The target was a response regulator receiver protein from Sphingobacteriaceae.

Target sequence: MTKKKTMLYVEDDSEMQGLIMDILDYEGIEVIMDTGKNLYRLLDEHEVGMILMDENLRWCQGSDLCKQLKSLSNYQHVPVIMISGLWDIPSIALECGADGYIRKPFDMYDIMSTINLHYAHS

Starting minibinder sequence: MSEEEIEELEKEYEEFQKFKKKQEEFLKREEAYLEIASQENLSPEEKEKLEEEKEILKEEGEELQEEKKIMHKVFKKILLLYLILRRRKRQ

Computed backbone of the complex, before any changes:
Amino acid sequence: MTKKKTMLYVEDDSEMQGLIMDILDYEGIEVIMDTGKNLYRLLDEHEVGMILMDENLRWCQGSDLCKQLKSLSNYQHVPVIMISGLWDIPSIALECGADGYIRKPFDMYDIMSTINLHYAHS
Amino acid sequence: MSEEEIEELEKEYEEFQKFKKKQEEFLKREEAYLEIASQENLSPEEKEKLEEEKEILKEEGEELQEEKKIMHKVFKKILLLYLILRRRKRQ
């Protein structure tokens, strides 16, 4: 039996949350939305297989959350994919310990290919 | 949404795809430049060529950044278009 894998999308733009939720649901992928403020509670309450983390959150930088998460033994194993429009996102992702990145602007094929790549390696 | 509106969105998606390809090609060229520029013991001629390439990359990067601002304005519409087209295929 294959375990159900849940994605956690950390984004505080509610329109983006709604669009991505609808598309991933259509593709049969369970996703939980968060603004970054409930990150650890959600990780404790759900079996999260991957985090998609927007760099520009209203209250913090997503790379700081990623770096914090990767410094904690209970959470450092969860794959984190950074999402950013910043030119230097490859350097940011490396510095914060992210497992990959997606450059903005993206379409859903960019997201799906990244998901498939990292699930194939885990 | 009307067929005309969908056709217009599809044209915008084509421009989005062209932009992404242009960005990918630029990033590969920039990566190649940086790899060579990190080498030690470059000749004066090699250093001159690197400086010329650096100026080209700077100019093209600035143009690409302006195009990127335009693509960011249509970003959510491209995601919406994806959902619309997937739902229409299943009818």

Nothing was measured here: every structure and every effect on binding was a computer prediction.

## Round 1: Glu30 and Leu83

Leucine in place of the binder's Glu30, with phenylalanine in place of Leu83, was worth a look because it impaired predicted binding. Leu30 gave up a hydrogen bond to target Trp87 but stayed against the ring and reached Pro90. Phe83 kept target Ile23 and exchanged Asp22 for Tyr26. The starting design remained the parent.

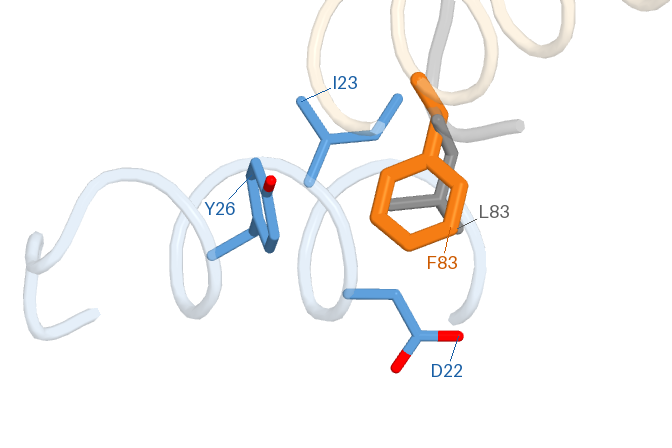
Phenylalanine in place of Leu83 near target Asp22, Ile23 and Tyr26, with the old side chain gray, the new one orange and target residues blue. Only one of the repeated predictions is pictured each time, with dashes for its possible hydrogen bonds; a bond that most other predictions lack is treated as absent in the text.

## Round 2: Leu83 and Arg86

With phenylalanine in place of Leu83 and lysine in place of Arg86, predicted binding went down. Lysine preserved arginine's contacts with target Tyr26 and its salt bridge to Glu27. Phe83 again shifted from target Asp22 to Tyr26, making it the likelier cause.

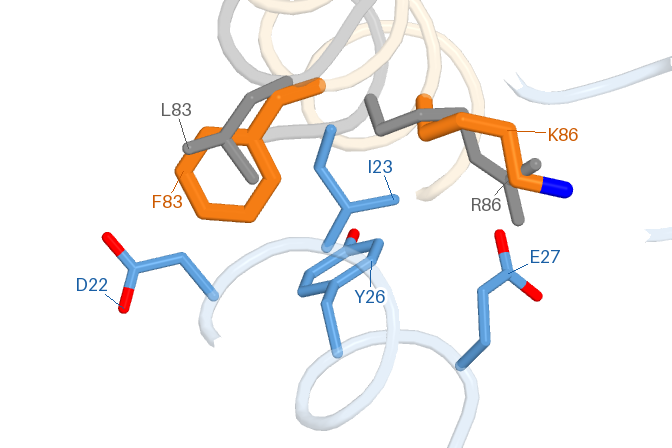
Phenylalanine in place of Leu83 and lysine in place of Arg86, with target Asp22, Ile23, Tyr26 and Glu27.

## Round 3: Leu83 and Arg87

Modelled binding by the variant with phenylalanine in place of Leu83 and lysine in place of Arg87 trailed that of the parent. Both new side chains lay against target Tyr26, while the binder's Arg86 lost its backbone hydrogen bond to that residue. The larger Phe83 may have crowded this spot.

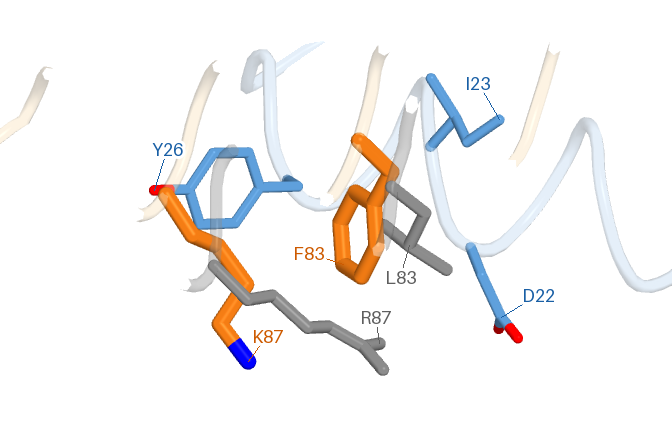
Phenylalanine in place of Leu83 and lysine in place of Arg87, with target Asp22, Ile23 and Tyr26.

## Round 4: Phe16 and Leu80

All told, the variant with glutamate in place of Phe16 and serine in place of Leu80 was predicted to bind far more weakly. It could not be placed reliably on the target. Phe16 had covered target Pro105, Phe106 and Asp107, whereas Leu80 only grazed target Leu19. Trading a ring for a negative charge beside an aspartate was plausibly the greater harm.

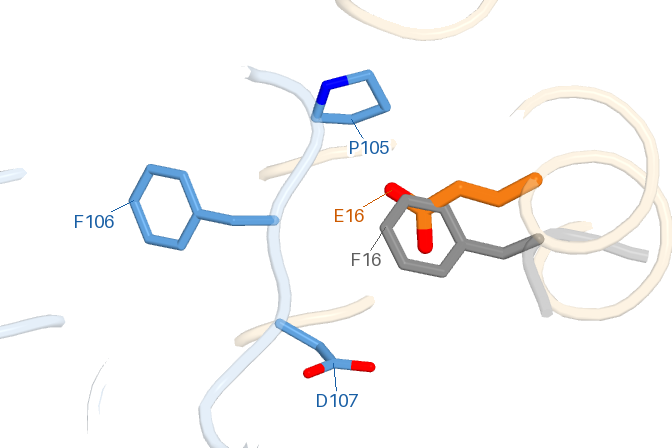
Glutamate in place of Phe16, with target Pro105, Phe106 and Asp107.

## Round 5: Lys20 and Leu83

For this binder, arginine in place of Lys20 with phenylalanine in place of Leu83 hindered predicted binding. Arginine retained the salt bridges to target Asp107 and Asp110, and Phe83 repeated its shift toward target Tyr26. Although never tested alone, Phe83 was the common thread in four setbacks.

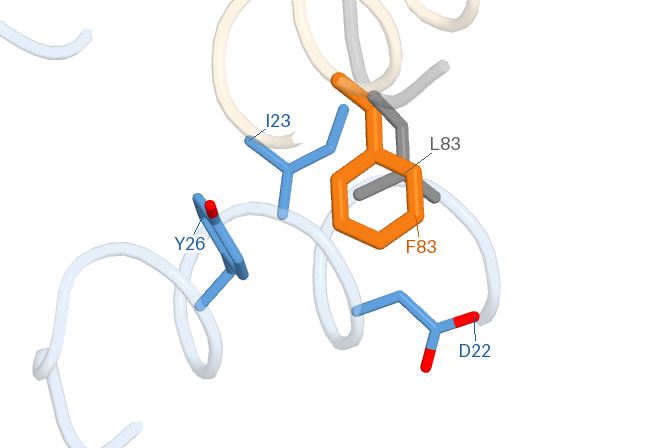
Phenylalanine in place of Leu83, with target Asp22, Ile23 and Tyr26.

## Round 6: Gln23 and Leu79

Methionine in place of both Gln23 and Leu79 deserved a look because it severely impaired predicted binding. No trustworthy complex emerged. Gln23 had only brushed target Arg103, but Leu79 had nestled among target Met16, Asp107 and Met108, where a longer, more flexible side chain may have fitted poorly.

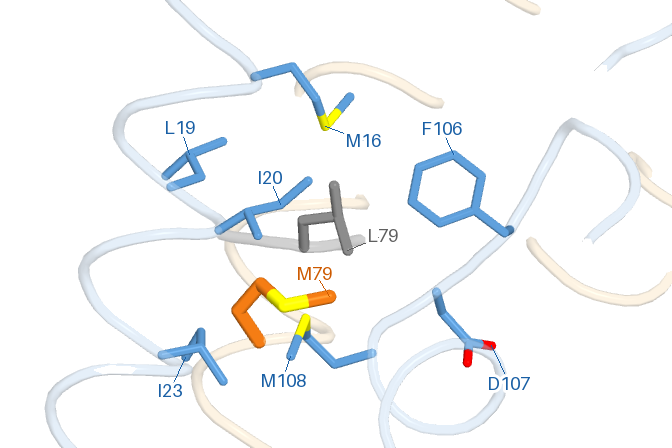
Methionine in place of Leu79, with target residues including Met16, Asp107 and Met108.

## Round 7: His72 and Leu83

With arginine in place of His72 and tyrosine in place of Leu83, predicted binding fell sharply. The binder's position became uncertain, leaving only the old contacts as clues. His72 had rested on target Lys104, which might repel arginine, and tyrosine put another bulky ring where leucine had met target Asp22 and Ile23.

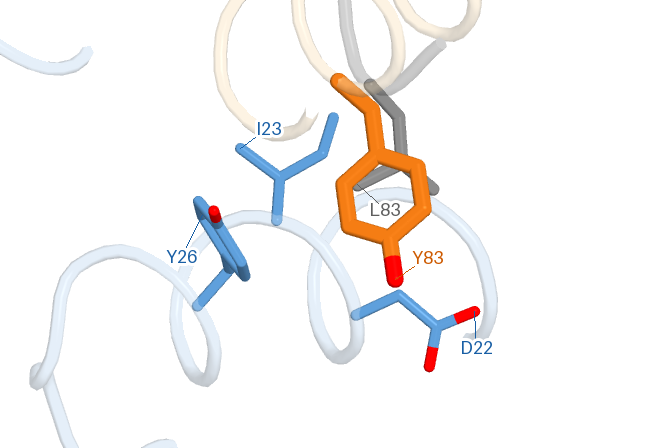
Tyrosine in place of Leu83, with target Asp22, Ile23 and Tyr26.

## Round 8: Lys68 and Phe75

Computed binding by the variant with glutamate in place of Lys68 and methionine in place of Phe75 surpassed that of the parent. Glu68 lost a hydrogen bond to the backbone of target Gly85 but met Lys104, whose charge probably suited it. Met75 kept phenylalanine's contacts with target Met16, Pro105 and Phe106. Elsewhere, binder Lys20 and Gln23 gained hydrogen bonds to the target backbone, while binder Tyr13 left target Asp107. Both mutations were carried forward.

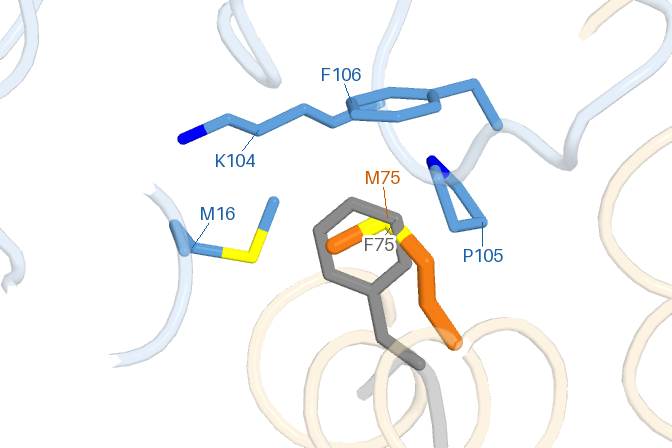
Methionine in place of Phe75, with target Met16, Lys104, Pro105 and Phe106.

## Round 9: Glu30 and Arg87

All told, the variant with leucine in place of Glu30 and lysine in place of Arg87 was expected to bind more strongly. Leu30 extended contact from target Trp87 to Pro90, a nonpolar patch suited to leucine, while Lys87 gave up a salt bridge to target Asp22. Each had earlier lost alongside Phe83, adding to the suspicion of that ring, although the parent had since changed. This variant became the parent.

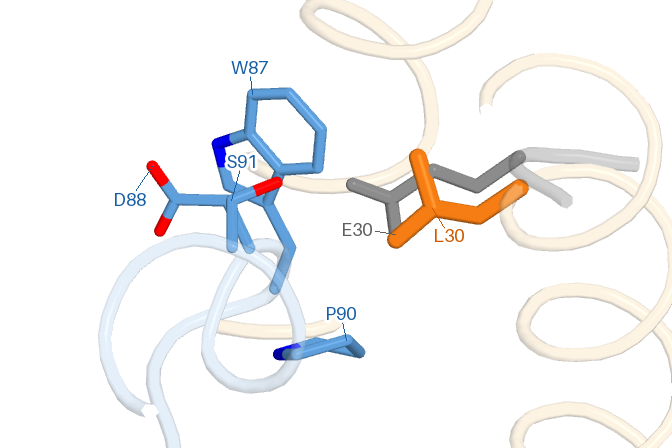
Leucine in place of Glu30, with target Trp87, Asp88, Pro90 and Ser91.

## Round 10: Glu62 and Leu80

For this binder, methionine in place of Glu62 with alanine in place of Leu80 was roughly neutral for predicted binding. Met62 settled against target Trp87, while the short Ala80 nearly lost target Leu19. Gain and loss may have cancelled, and neither mutation was kept.

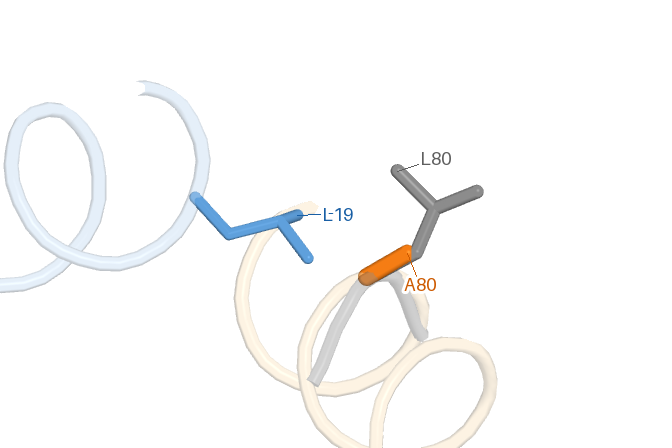
Alanine in place of Leu80, with target Leu19.

## Round 11: Leu80 and Tyr82

Phenylalanine in place of both Leu80 and Tyr82 was worth a look because it hardly moved predicted binding. Phe80 still touched target Leu19. Phe82 kept target Met108 but lost Ile23 and, lacking a hydroxyl, the hydrogen bond to Glu27, suggesting that this bond was dispensable. The parent stood.

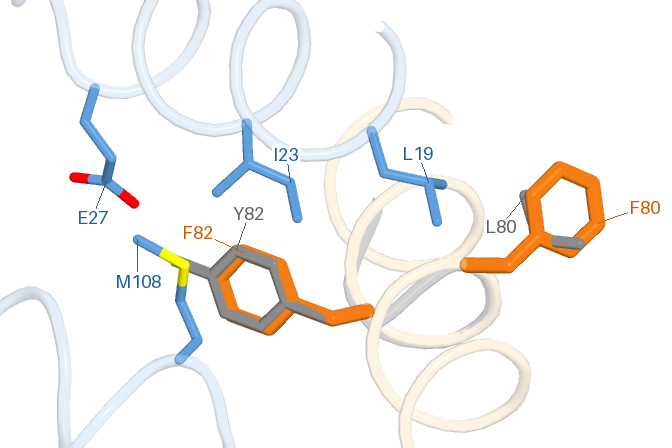
Phenylalanine in place of Leu80 and Tyr82, with target Leu19, Ile23, Glu27 and Met108.

## Round 12: Lys20 and Glu24

With phenylalanine in place of Lys20 and aspartate in place of Glu24, predicted binding stayed about level. Position 20 traded its salt bridge to target Asp110 and hydrogen bond to the Pro105 backbone for packing along Arg103, Pro105, Phe106 and Asp107. Asp24 formed a salt bridge with target Arg103. This apparently even exchange was not retained.

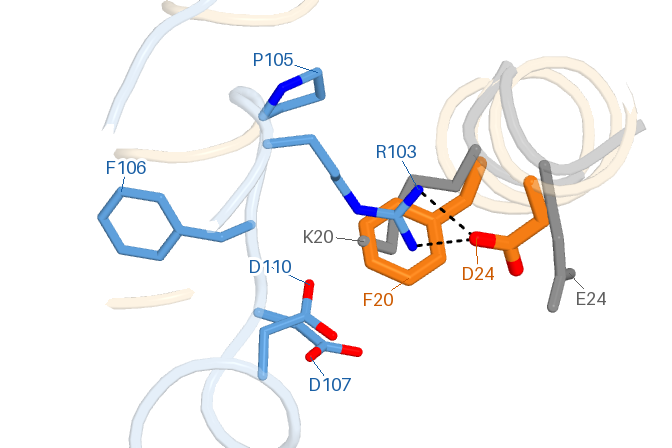
Phenylalanine in place of Lys20 and aspartate in place of Glu24, with target residues including Arg103, Pro105 and Asp110.

## Round 13: Phe26 and Gly61

Modelled binding by the variant with leucine in place of Phe26 and glutamate in place of Gly61 fell behind that of the parent. Both new residues touched target Trp87, but binder Leu30, Lys58 and Gln65 lost their packing against target Pro90, Trp87 and Leu86, respectively. The fit around the tryptophan seemed to have loosened.

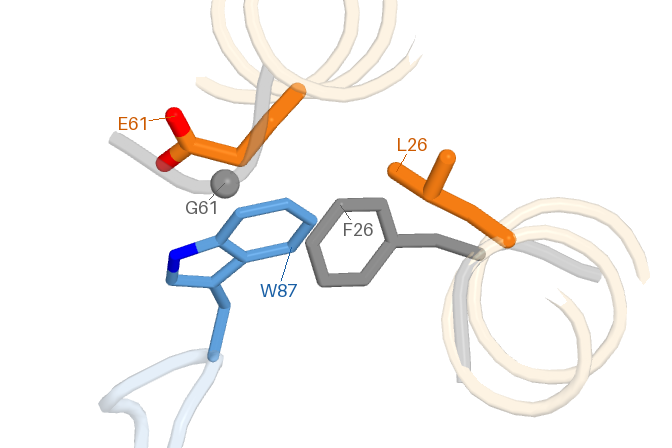
Leucine in place of Phe26 and glutamate in place of Gly61, with target Trp87.

## Round 14: Gly61 and Leu79

All told, the variant with serine in place of Gly61 and tyrosine in place of Leu79 was predicted to bind much more weakly. Ser61 made no lasting contact. Tyr79 kept leucine's partners and added target Leu19, Ile20 and a hydrogen bond to the Phe106 backbone. Yet binder Phe26 and Leu30 came off target Trp87 and Pro90, respectively, and binder Lys20 lost its salt bridge. The large ring may have won local contacts by displacing the rest of the binder.

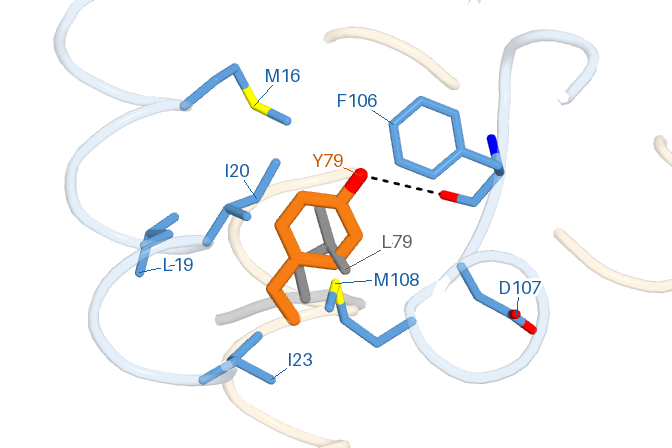
Tyrosine in place of Leu79, with target residues including Met16, Leu19, Ile20 and Phe106.

## Round 15: Gln23 and Gln65

For this binder, arginine in place of Gln23 with glutamate in place of Gln65 hindered computed binding. Their hydrogen bonds to the target backbone, at Lys104 and Trp87, survived. However, Arg23 now lay against target Arg103 and Glu65 near target Asp88, so repulsion between like charges was a plausible cause at either site.

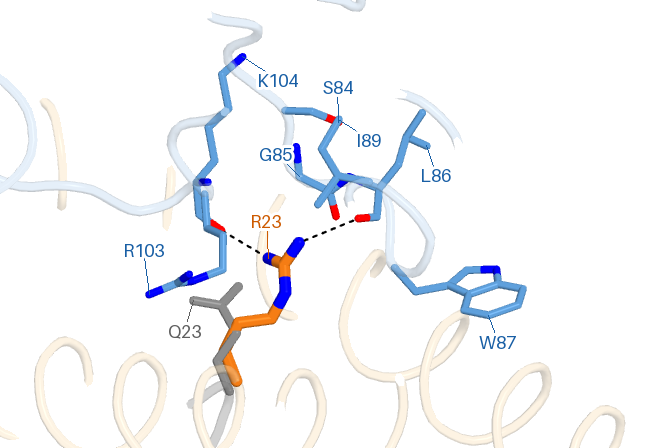
Arginine in place of Gln23, with target residues including Trp87, Arg103 and Lys104.

## Round 16: Glu24 and Glu31

Phenylalanine in place of Glu24, with tyrosine in place of Glu31, merited a look because it left predicted binding essentially unchanged. Phe24, like glutamate, scarcely reached target Arg103. Tyr31 gained contact with target Pro90 and a hydrogen bond to Tyr101. The contacts did not explain the lack of benefit, and the parent was retained.

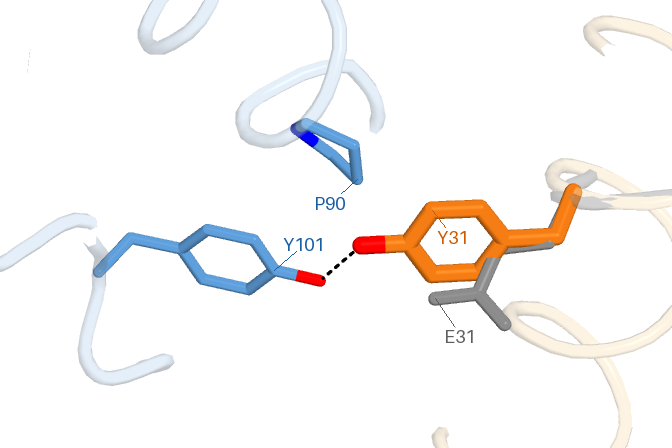
Tyrosine in place of Glu31, with target Pro90 and Tyr101.

## Round 17: Lys20 and Tyr82

With valine in place of Lys20 and glutamine in place of Tyr82, predicted binding went up. Val20 surrendered lysine's bonds to target Pro105 and Asp110, while binder Glu24 gained a salt bridge to target Arg103. Gln82 left target Ile23 and Glu27 and hydrogen-bonded to Asp107 and the Met108 backbone, a role suited to an amide that can both donate and accept. Both mutations were kept, their separate contributions unknown.

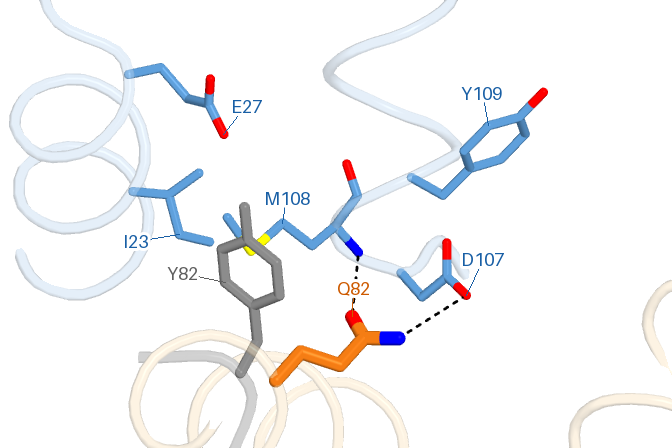
Glutamine in place of Tyr82, with target Ile23, Glu27, Asp107, Met108 and Tyr109.

## What the predictions favored

The round 17 variant was the best overall, with predicted binding far above that of the starting design. It carried Val20, Leu30, Glu68, Met75, Gln82 and Lys87.

Final sequence: MSEEEIEELEKEYEEFQKFVKKQEEFLKRLEAYLEIASQENLSPEEKEKLEEEKEILKEEGEELQEEEKIMHKVMKKILLLQLILRKRKRQ

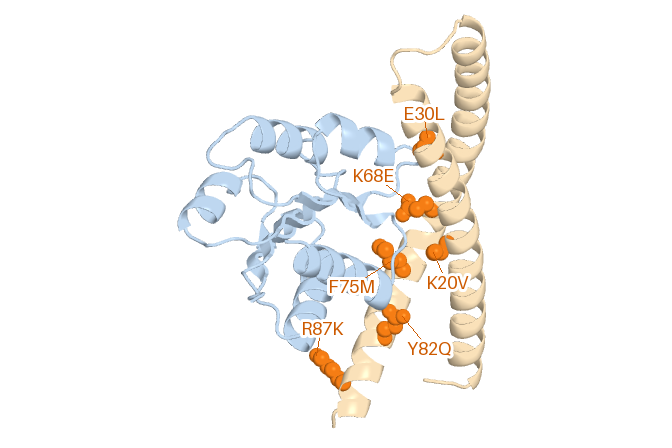
The final complex, with the target pale blue, the binder pale orange and side chains that differ from the start as orange spheres.

The predictions favored nonpolar side chains from both binder helices. Binder Phe16 and Phe19 covered target Pro105, while binder Phe26, Leu27, Leu30 and Leu34 lined the patch around target Trp87 and Pro90. Medium-sized Met75, Leu79 and Leu83 on the binder fitted the surface formed by target Met16, Ile23, Tyr26, Phe106 and Met108.

Around this core, they favored complementary charges: binder Glu24 by target Arg103, Glu68 by target Lys104, Lys76 by target Asp13 and Glu15, and Arg86 by target Glu27. Glutamines at binder positions 23, 65 and 82 supplied hydrogen bonds to the target backbone, while position 20 did not need a charge.

Because mutations came in pairs, the cautions were inferences. The predictions argued against aromatic rings at binder position 83, replacing Phe16 or Leu79, disturbing the packing around target Trp87, and placing like charges beside target Asp88, Arg103, Lys104 or Asp107.